The starting design was a 64-residue minibinder directed at RpoE, the sigma-24 subunit of RNA polymerase from Proteinivoraceae. All structures and changes in binding described here were computed, and none was verified by experiment.

Target sequence: MEPLLEKKIVEGLKKRELSSFEEFIKAYQRDIYNIALRFLNNEQDALDVTQEIFIKVLKKIDSFQGNSKLSTWLYRITINTCKDYIKKHYKHNNIYIDKGIDGEEGEIFYQLPSEQGEPSLVLEDKLKKEVLYKSIEILEPDYKEVIILRYINQLSYGEIGEILNIPEGTVKSRLYRGRLNLAKLLKERELL

Starting binder: MTPQEKIKLYDRKFVYYLFKLVAIVADMLKKGLDNPKLIKKDEKVVAKLEKTMKKLHEAEIAAN

Structure prediction before any mutation:
Amino acid sequence: MEPLLEKKIVEGLKKRELSSFEEFIKAYQRDIYNIALRFLNNEQDALDVTQEIFIKVLKKIDSFQGNSKLSTWLYRITINTCKDYIKKHYKHNNIYIDKGIDGEEGEIFYQLPSEQGEPSLVLEDKLKKEVLYKSIEILEPDYKEVIILRYINQLSYGEIGEILNIPEGTVKSRLYRGRLNLAKLLKERELL
Amino acid sequence: MTPQEKIKLYDRKFVYYLFKLVAIVADMLKKGLDNPKLIKKDEKVVAKLEKTMKKLHEAEIAAN
């Protein structure tokens, strides 16, 4: 977002101008939803958290002093909200993750030749994607957040460090350990 | 290709490259974290992943 446009949006948000709020949502909704979706691996929860984040922006925008980019400040709220959501909803009685999906998806359906790729290759890609995102979902939050911010949102080590208030060296080491933990999970599922 | 077809393509490439990154760090466990060939390979795959996500974003904008 251009600095001049960002300044105008911040001023409008502080004044509670509807047009500025709509422009802010339009600019960030996709990025915020994608972070929440990869954090929670649940579309409805990601939608709910995305709405909660934008409400929090309205409550907190008066405290935004412009010492960081608006995006940095927003991503910090996003990560903290996702972490709090996990603690609240997954900490004590969340056993749905232990339930396997019924074997209905174990049947291989061959597609017509007009589709790209072989049917077995298409099924294998779909399974790999599902397992990858599931493995990211079950990572400890400190590893999950750096994986998402770096590889999905393409933020630099410095930007991630600013968002999470940690040194760049810590960002690098958490990324490395996060990838090691993913490797362990994927090996346990025989995908590596 | 249509924007929708590009979205499907680059989403598939993203998953492929992220799997490769995970596989590289598994090799680094076996061969050493300071292995220069694996470090160089890792940097190349990271660059491909970043390019893929840029293309995905561009396709998503074009679809809307």

The binder lay across a mostly helical site. Its first helix set Phe14, Val15, Leu18, Phe19, Leu21, Val22 and Val25 against a largely hydrophobic surface that included the target's Leu132, Tyr151, Leu180 and Leu186. Its second helix ran past the target's Tyr151, Ile152 and Gln154. Salt bridges joined binder Asp11, Arg12, Asp42, Glu50 and Glu60 to target Lys129, Asp125, Arg179, Arg150 and Arg30, respectively. Each mutant was compared with the baseline, the best design up to that point.

## L29E

Introduced into the binder's first helix, L29E gave a much improved predicted affinity and became the baseline. Leu29 had rested against the target's Leu180, and Glu29 did the same. Glutamate may suit a partly exposed position, keeping its methylenes against the leucine and its charge in water, but the contacts did not explain so large a gain.

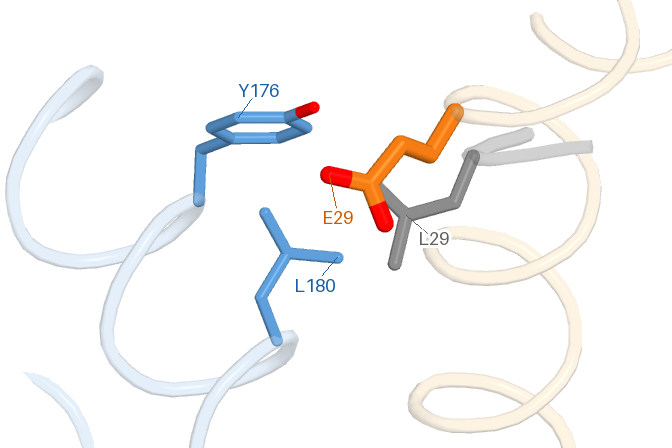
L29E beside target Tyr176 and Leu180, with the old side chain gray, the new one orange and target residues blue. Throughout, dashed lines are the polar contacts of just the one model drawn; the discussion ignores those that don't recur across predictions.

## L18N and L33E

The L18N/L33E mutant was predicted to bind far more weakly and was dropped. Leu18 had met the target's Leu132 and Tyr151, whereas Asn18 reached only Leu132, and binder Leu21 lost its backbone hydrogen bond to target Arg179. In the binder's loop, Glu33 stayed against target Tyr176 and added a salt bridge to Arg177. A polar amide in hydrophobic surroundings was a plausible cause, though neither substitution was tested alone.

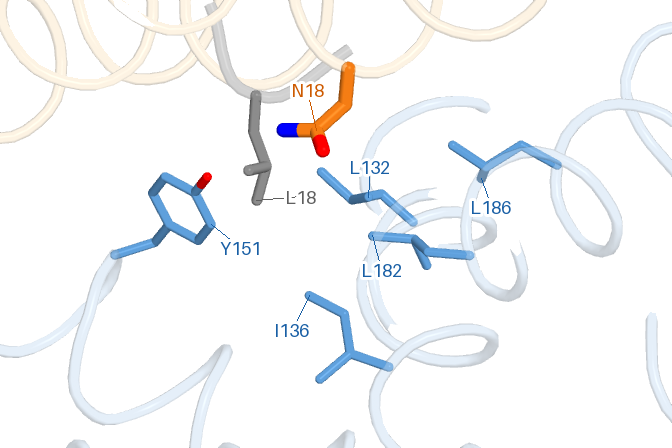
L18N among target Leu132, Ile136, Tyr151, Leu182 and Leu186.

## L18G and K54L

With L18G and K54L, the modelled grip was no tighter or looser, and the baseline stood. Gly18 made no lasting contact, and position 54 only grazed the target's Gln154 as either residue. Elsewhere, binder Asp11 gained a hydrogen bond to target Tyr133, and Val22 reached target Leu192, perhaps in compensation. Leu18 thus seemed dispensable here, suggesting that an ill-suited side chain could cost more than an absent one.

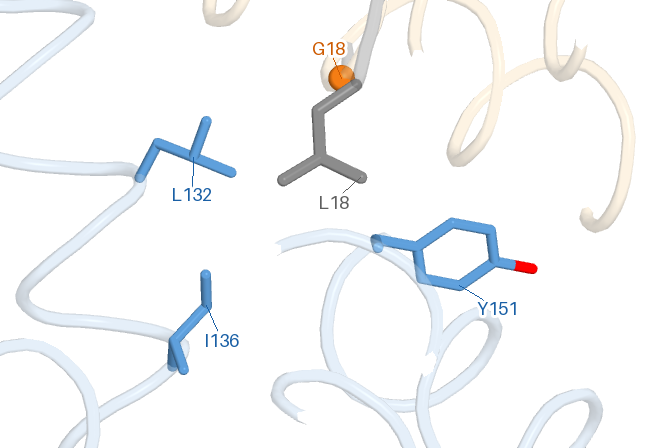
L18G near target Leu132, Ile136 and Tyr151.

## L21F and L33R

Once L21F and L33R were made, the binder was expected to hold the target far more loosely, and both were discarded. Phe21 preserved the contacts with target Tyr151 and Arg179, and Arg33 remained against Tyr176. However, binder Phe14 lost target Tyr133, and Leu18 lost Tyr151. The larger ring may have displaced its neighbors in the first helix, although arginine could have contributed.

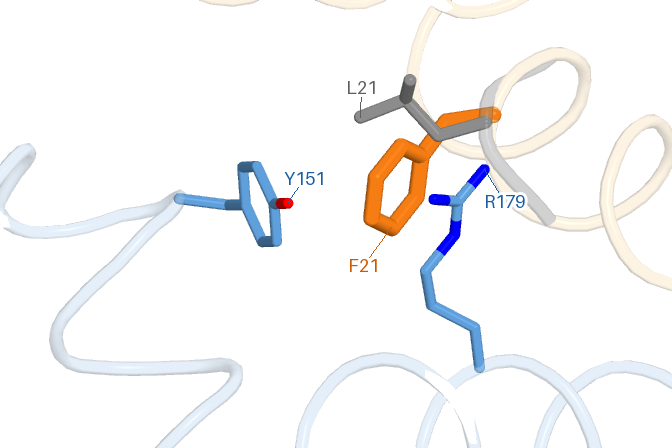
L21F beside target Tyr151 and Arg179.

## R12Y and L18Q

Together, R12Y and L18Q severely compromised the predicted affinity and were not retained. Arg12 had lain against the target's Asp125, and Leu18 against Leu132 and Tyr151, but the mutant could not be placed reliably, so its contacts were unknown. Losing a positive charge beside the aspartate and again putting an amide at position 18 were both possible causes.

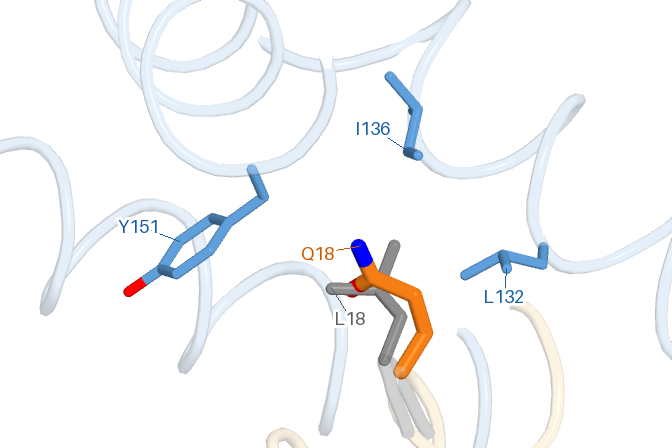
L18Q with target Leu132, Ile136 and Tyr151.

## M53I

The M53I mutant brought neither gain nor loss in computed binding, so methionine stayed. Both side chains lay against the target's Ile152 and Gln154. This position in the second helix appeared to accept a branched hydrophobic residue as readily as a flexible one.

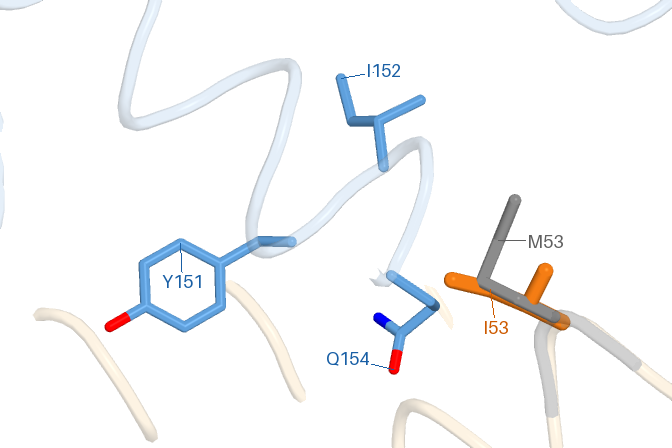
M53I near target Tyr151, Ile152 and Gln154.

## V15E and D42H

The predicted hold of the V15E/D42H mutant was about that of the baseline, which was kept. The binder nevertheless sat differently. Position 15 left the target's Lys129 and Leu132 for Tyr151. Position 42 gave up its salt bridge with target Arg179, and the histidine instead met Lys187 and Arg189 and hydrogen-bonded to the backbone of Leu186 and Lys187. The result therefore said little about tolerance of either substitution in the original pose.

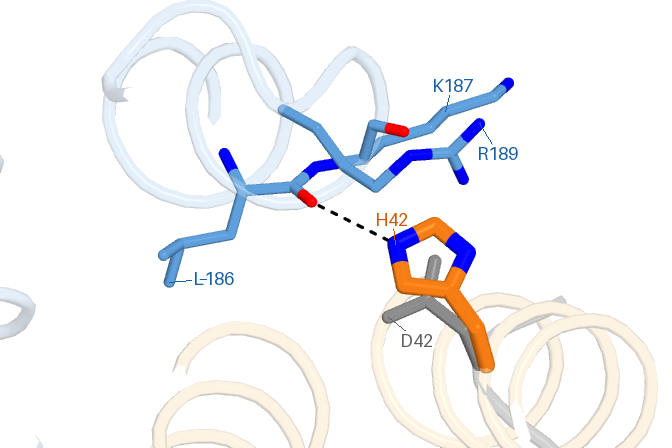
D42H with target Leu186, Lys187 and Arg189, the old binder overlaid on the new pose.

## L33K and V46Y

With L33K and V46Y in place, the binder was predicted to grip more tightly, and both entered the baseline. Val46, in the second helix, had only brushed the target's Arg150 and Tyr151. Tyr46 lay against both and hydrogen-bonded to the Arg150 backbone, while Lys33 kept the contact with target Tyr176. Binder Phe14 shifted from target Tyr133 to Tyr151, and Glu29 reached Tyr176, though Glu50 lost its salt bridge and Leu21 its packing against Arg179. Tyrosine's longer reach offered a likely explanation, but its share was not isolated.

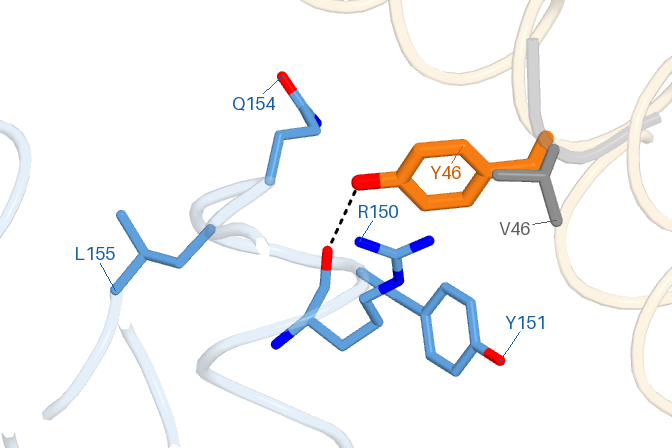
V46Y beside target Arg150, Tyr151, Gln154 and Leu155.

## H57Y

Introducing H57Y conserved the predicted affinity and left the baseline unchanged. His57, late in the second helix, had both touched and hydrogen-bonded to the target's Arg30. Tyr57 kept only the packing, suggesting that the hydrogen bond mattered little or that the larger ring made up for it.

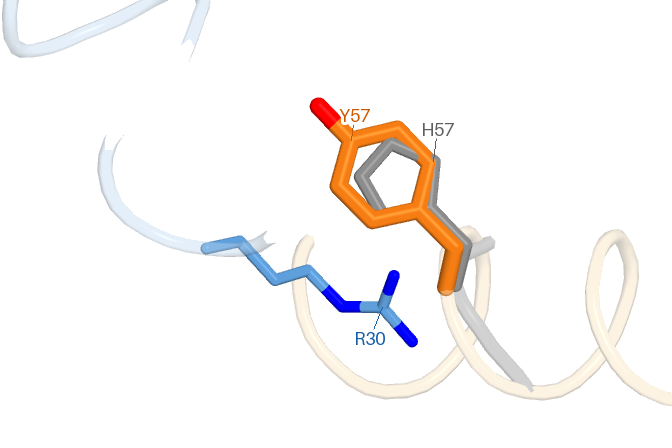
H57Y next to target Arg30.

## L49M and L56T

The L49M/L56T mutant was set aside, with weaker computed binding. Leu49 had contacted the target's Tyr151 and Gln154, but Met49 kept only Tyr151, while binder Tyr46 gained a hydrogen bond to Gln154. Leu56 had made no stable contact, and Thr56 merely skimmed target Arg30. A poorer fit at position 49 or threonine's lower helix propensity might have been responsible.

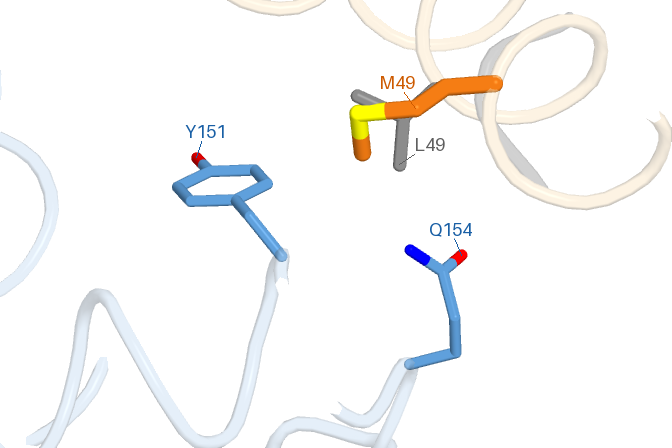
L49M beside target Tyr151 and Gln154.

## R12M and I24S

For R12M with I24S, the modelled grip was far looser, and neither was carried forward. Met12 could not form arginine's salt bridge with the target's Asp125 and scarcely reached it. Ser24 hydrogen-bonded to target Arg179, which isoleucine had only grazed, but binder Phe14 lost Tyr151 and Glu29 its packing against Tyr176. Both mutants lacking Arg12 had now fared very poorly, pointing to its charge, although each carried another substitution.

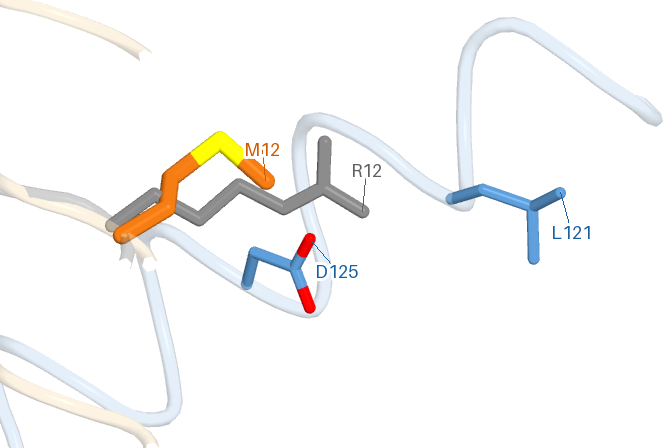
R12M near target Leu121 and Asp125.

## A26F and E29A

Once A26F and E29A were made, the binder was expected to hold on less tightly, and the baseline was retained. The pose changed: Ala26 had lain at the edge of the target's Ala183 and Lys187, whereas Phe26 met Leu127, Lys128 and Val131. Glu29 had touched target Leu180 and hydrogen-bonded to Tyr176, but Ala29 made no lasting contact. The ring may have been too bulky for the original site, or the glutamate may have helped fix the pose.

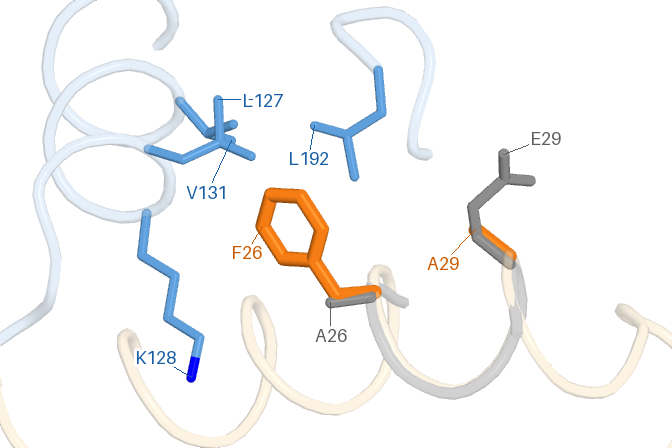
A26F and E29A with target Leu127, Lys128, Val131 and Leu192, the old binder overlaid on the new pose.

## K33L and Y46F

Introduced together, K33L and Y46F reduced the predicted affinity and were rejected. Phe46 still lay against the target's Arg150 and Tyr151 but, lacking a hydroxyl, lost the backbone hydrogen bond. The restored Leu33 touched target Tyr176, while binder Met28 and Glu29 no longer packed against it. This was consistent with a role for the hydroxyl, the lysine or both.

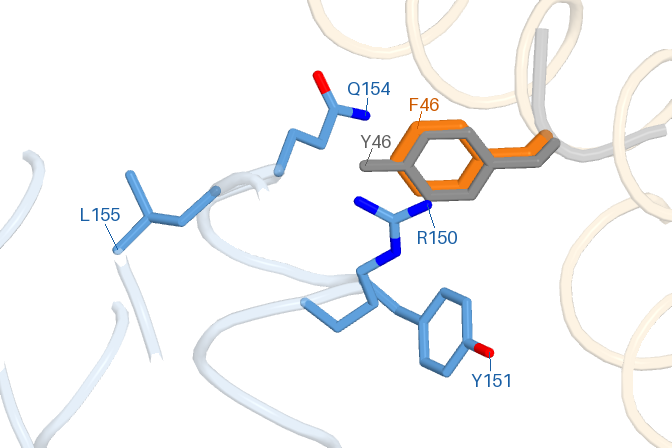
Y46F beside target Arg150, Tyr151, Gln154 and Leu155.

## V22E and H57Y

The V22E/H57Y mutant was predicted to bind much less well and was dropped. Val22 had nestled against the target's Leu182, Ala183 and Leu186. In an altered pose, Glu22 met Val131 and Leu186 and paired with Arg189, while position 57 moved from target Arg30 to Lys172, Ser173 and Tyr176. Because H57Y alone had been neutral, V22E was the likely cause, presumably because the hydrophobic patch could not accommodate a charge.

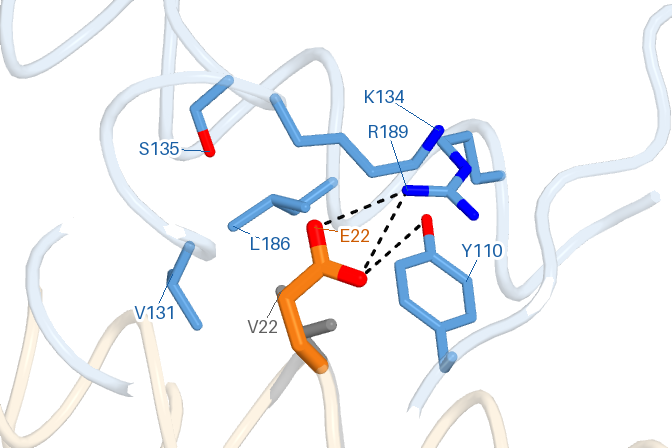
V22E with target residues including Val131, Leu186 and Arg189, the old binder overlaid on the new pose.

## V25A and A26V

The computed grip of the V25A/A26V mutant was tighter, and it became the baseline. Val25 had contacted the target's Tyr176, Arg179 and Leu180, while Ala25 kept only Arg179. Val26 lightly touched target Leu180 and Leu192 as well as Ala183 and Lys187. Binder Phe14 regained target Tyr133, and Glu29 lost its hold on Tyr176. Moving bulk along by one residue may have seated the helix better, but the contacts gave no clear explanation.

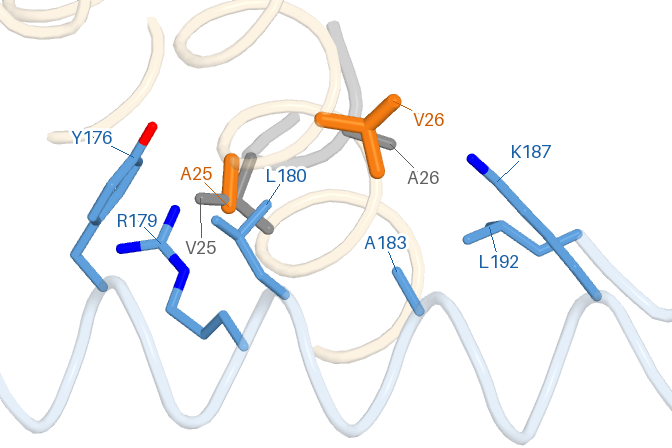
V25A and A26V among target Tyr176, Arg179, Leu180, Ala183, Lys187 and Leu192.

## D11N

With D11N, the binder was expected to grip about as tightly as the baseline, which was retained. Asp11 had formed a salt bridge with the target's Lys129, whereas Asn11 only brushed Tyr133. This ion pair apparently added little, perhaps because water competed for both charges.

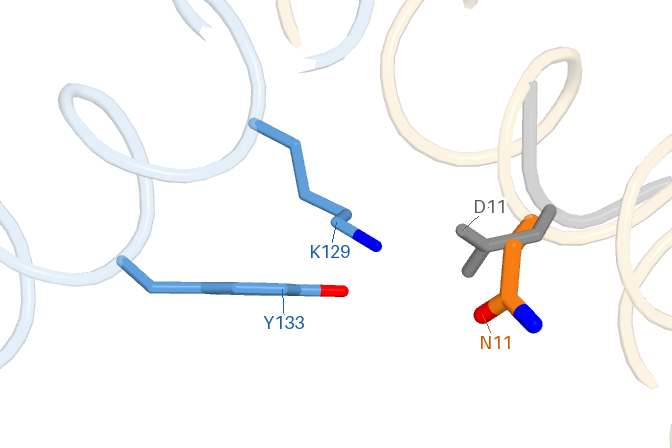
D11N near target Lys129 and Tyr133.

## The final design and the target's preferences

The best design carried V25A, A26V, L29E, L33K and V46Y. It was predicted to bind far better than the starting design, with a confidently modelled interface.

Final binder: MTPQEKIKLYDRKFVYYLFKLVAIAVDMEKKGKDNPKLIKKDEKVYAKLEKTMKKLHEAEIAAN

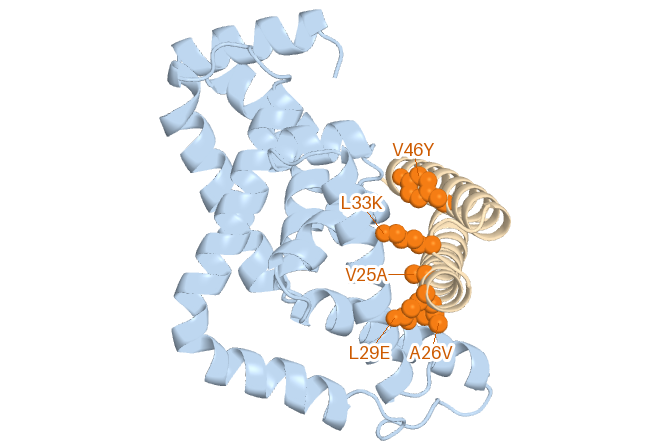
The final complex, with the target pale blue, the binder pale orange and the side chains that differ from the start as orange spheres.

The predictions favored a hydrophobic face on the first helix, with Phe14, Val15, Leu18, Phe19, Leu21 and Val22 covering the surface around the target's Leu132, Tyr151, Leu182 and Leu186. Further along, they favored Ala25 with Val26, glutamate at position 29 beside target Leu180, and lysine at 33 beside Tyr176. On the second helix, they favored tyrosine at 46, reaching the target's Arg150 backbone, and leucine at 49 against Tyr151. Arg12 seemed worth keeping opposite target Asp125, whereas positions 11, 53 and 57 tolerated the replacements tried.

The predictions disfavored a charge at binder position 22, amides at 18, phenylalanine at 21 or 26, and loss of Arg12. These warnings came from paired substitutions and remained inferences. Among the gains, only that of L29E could be assigned to a single substitution.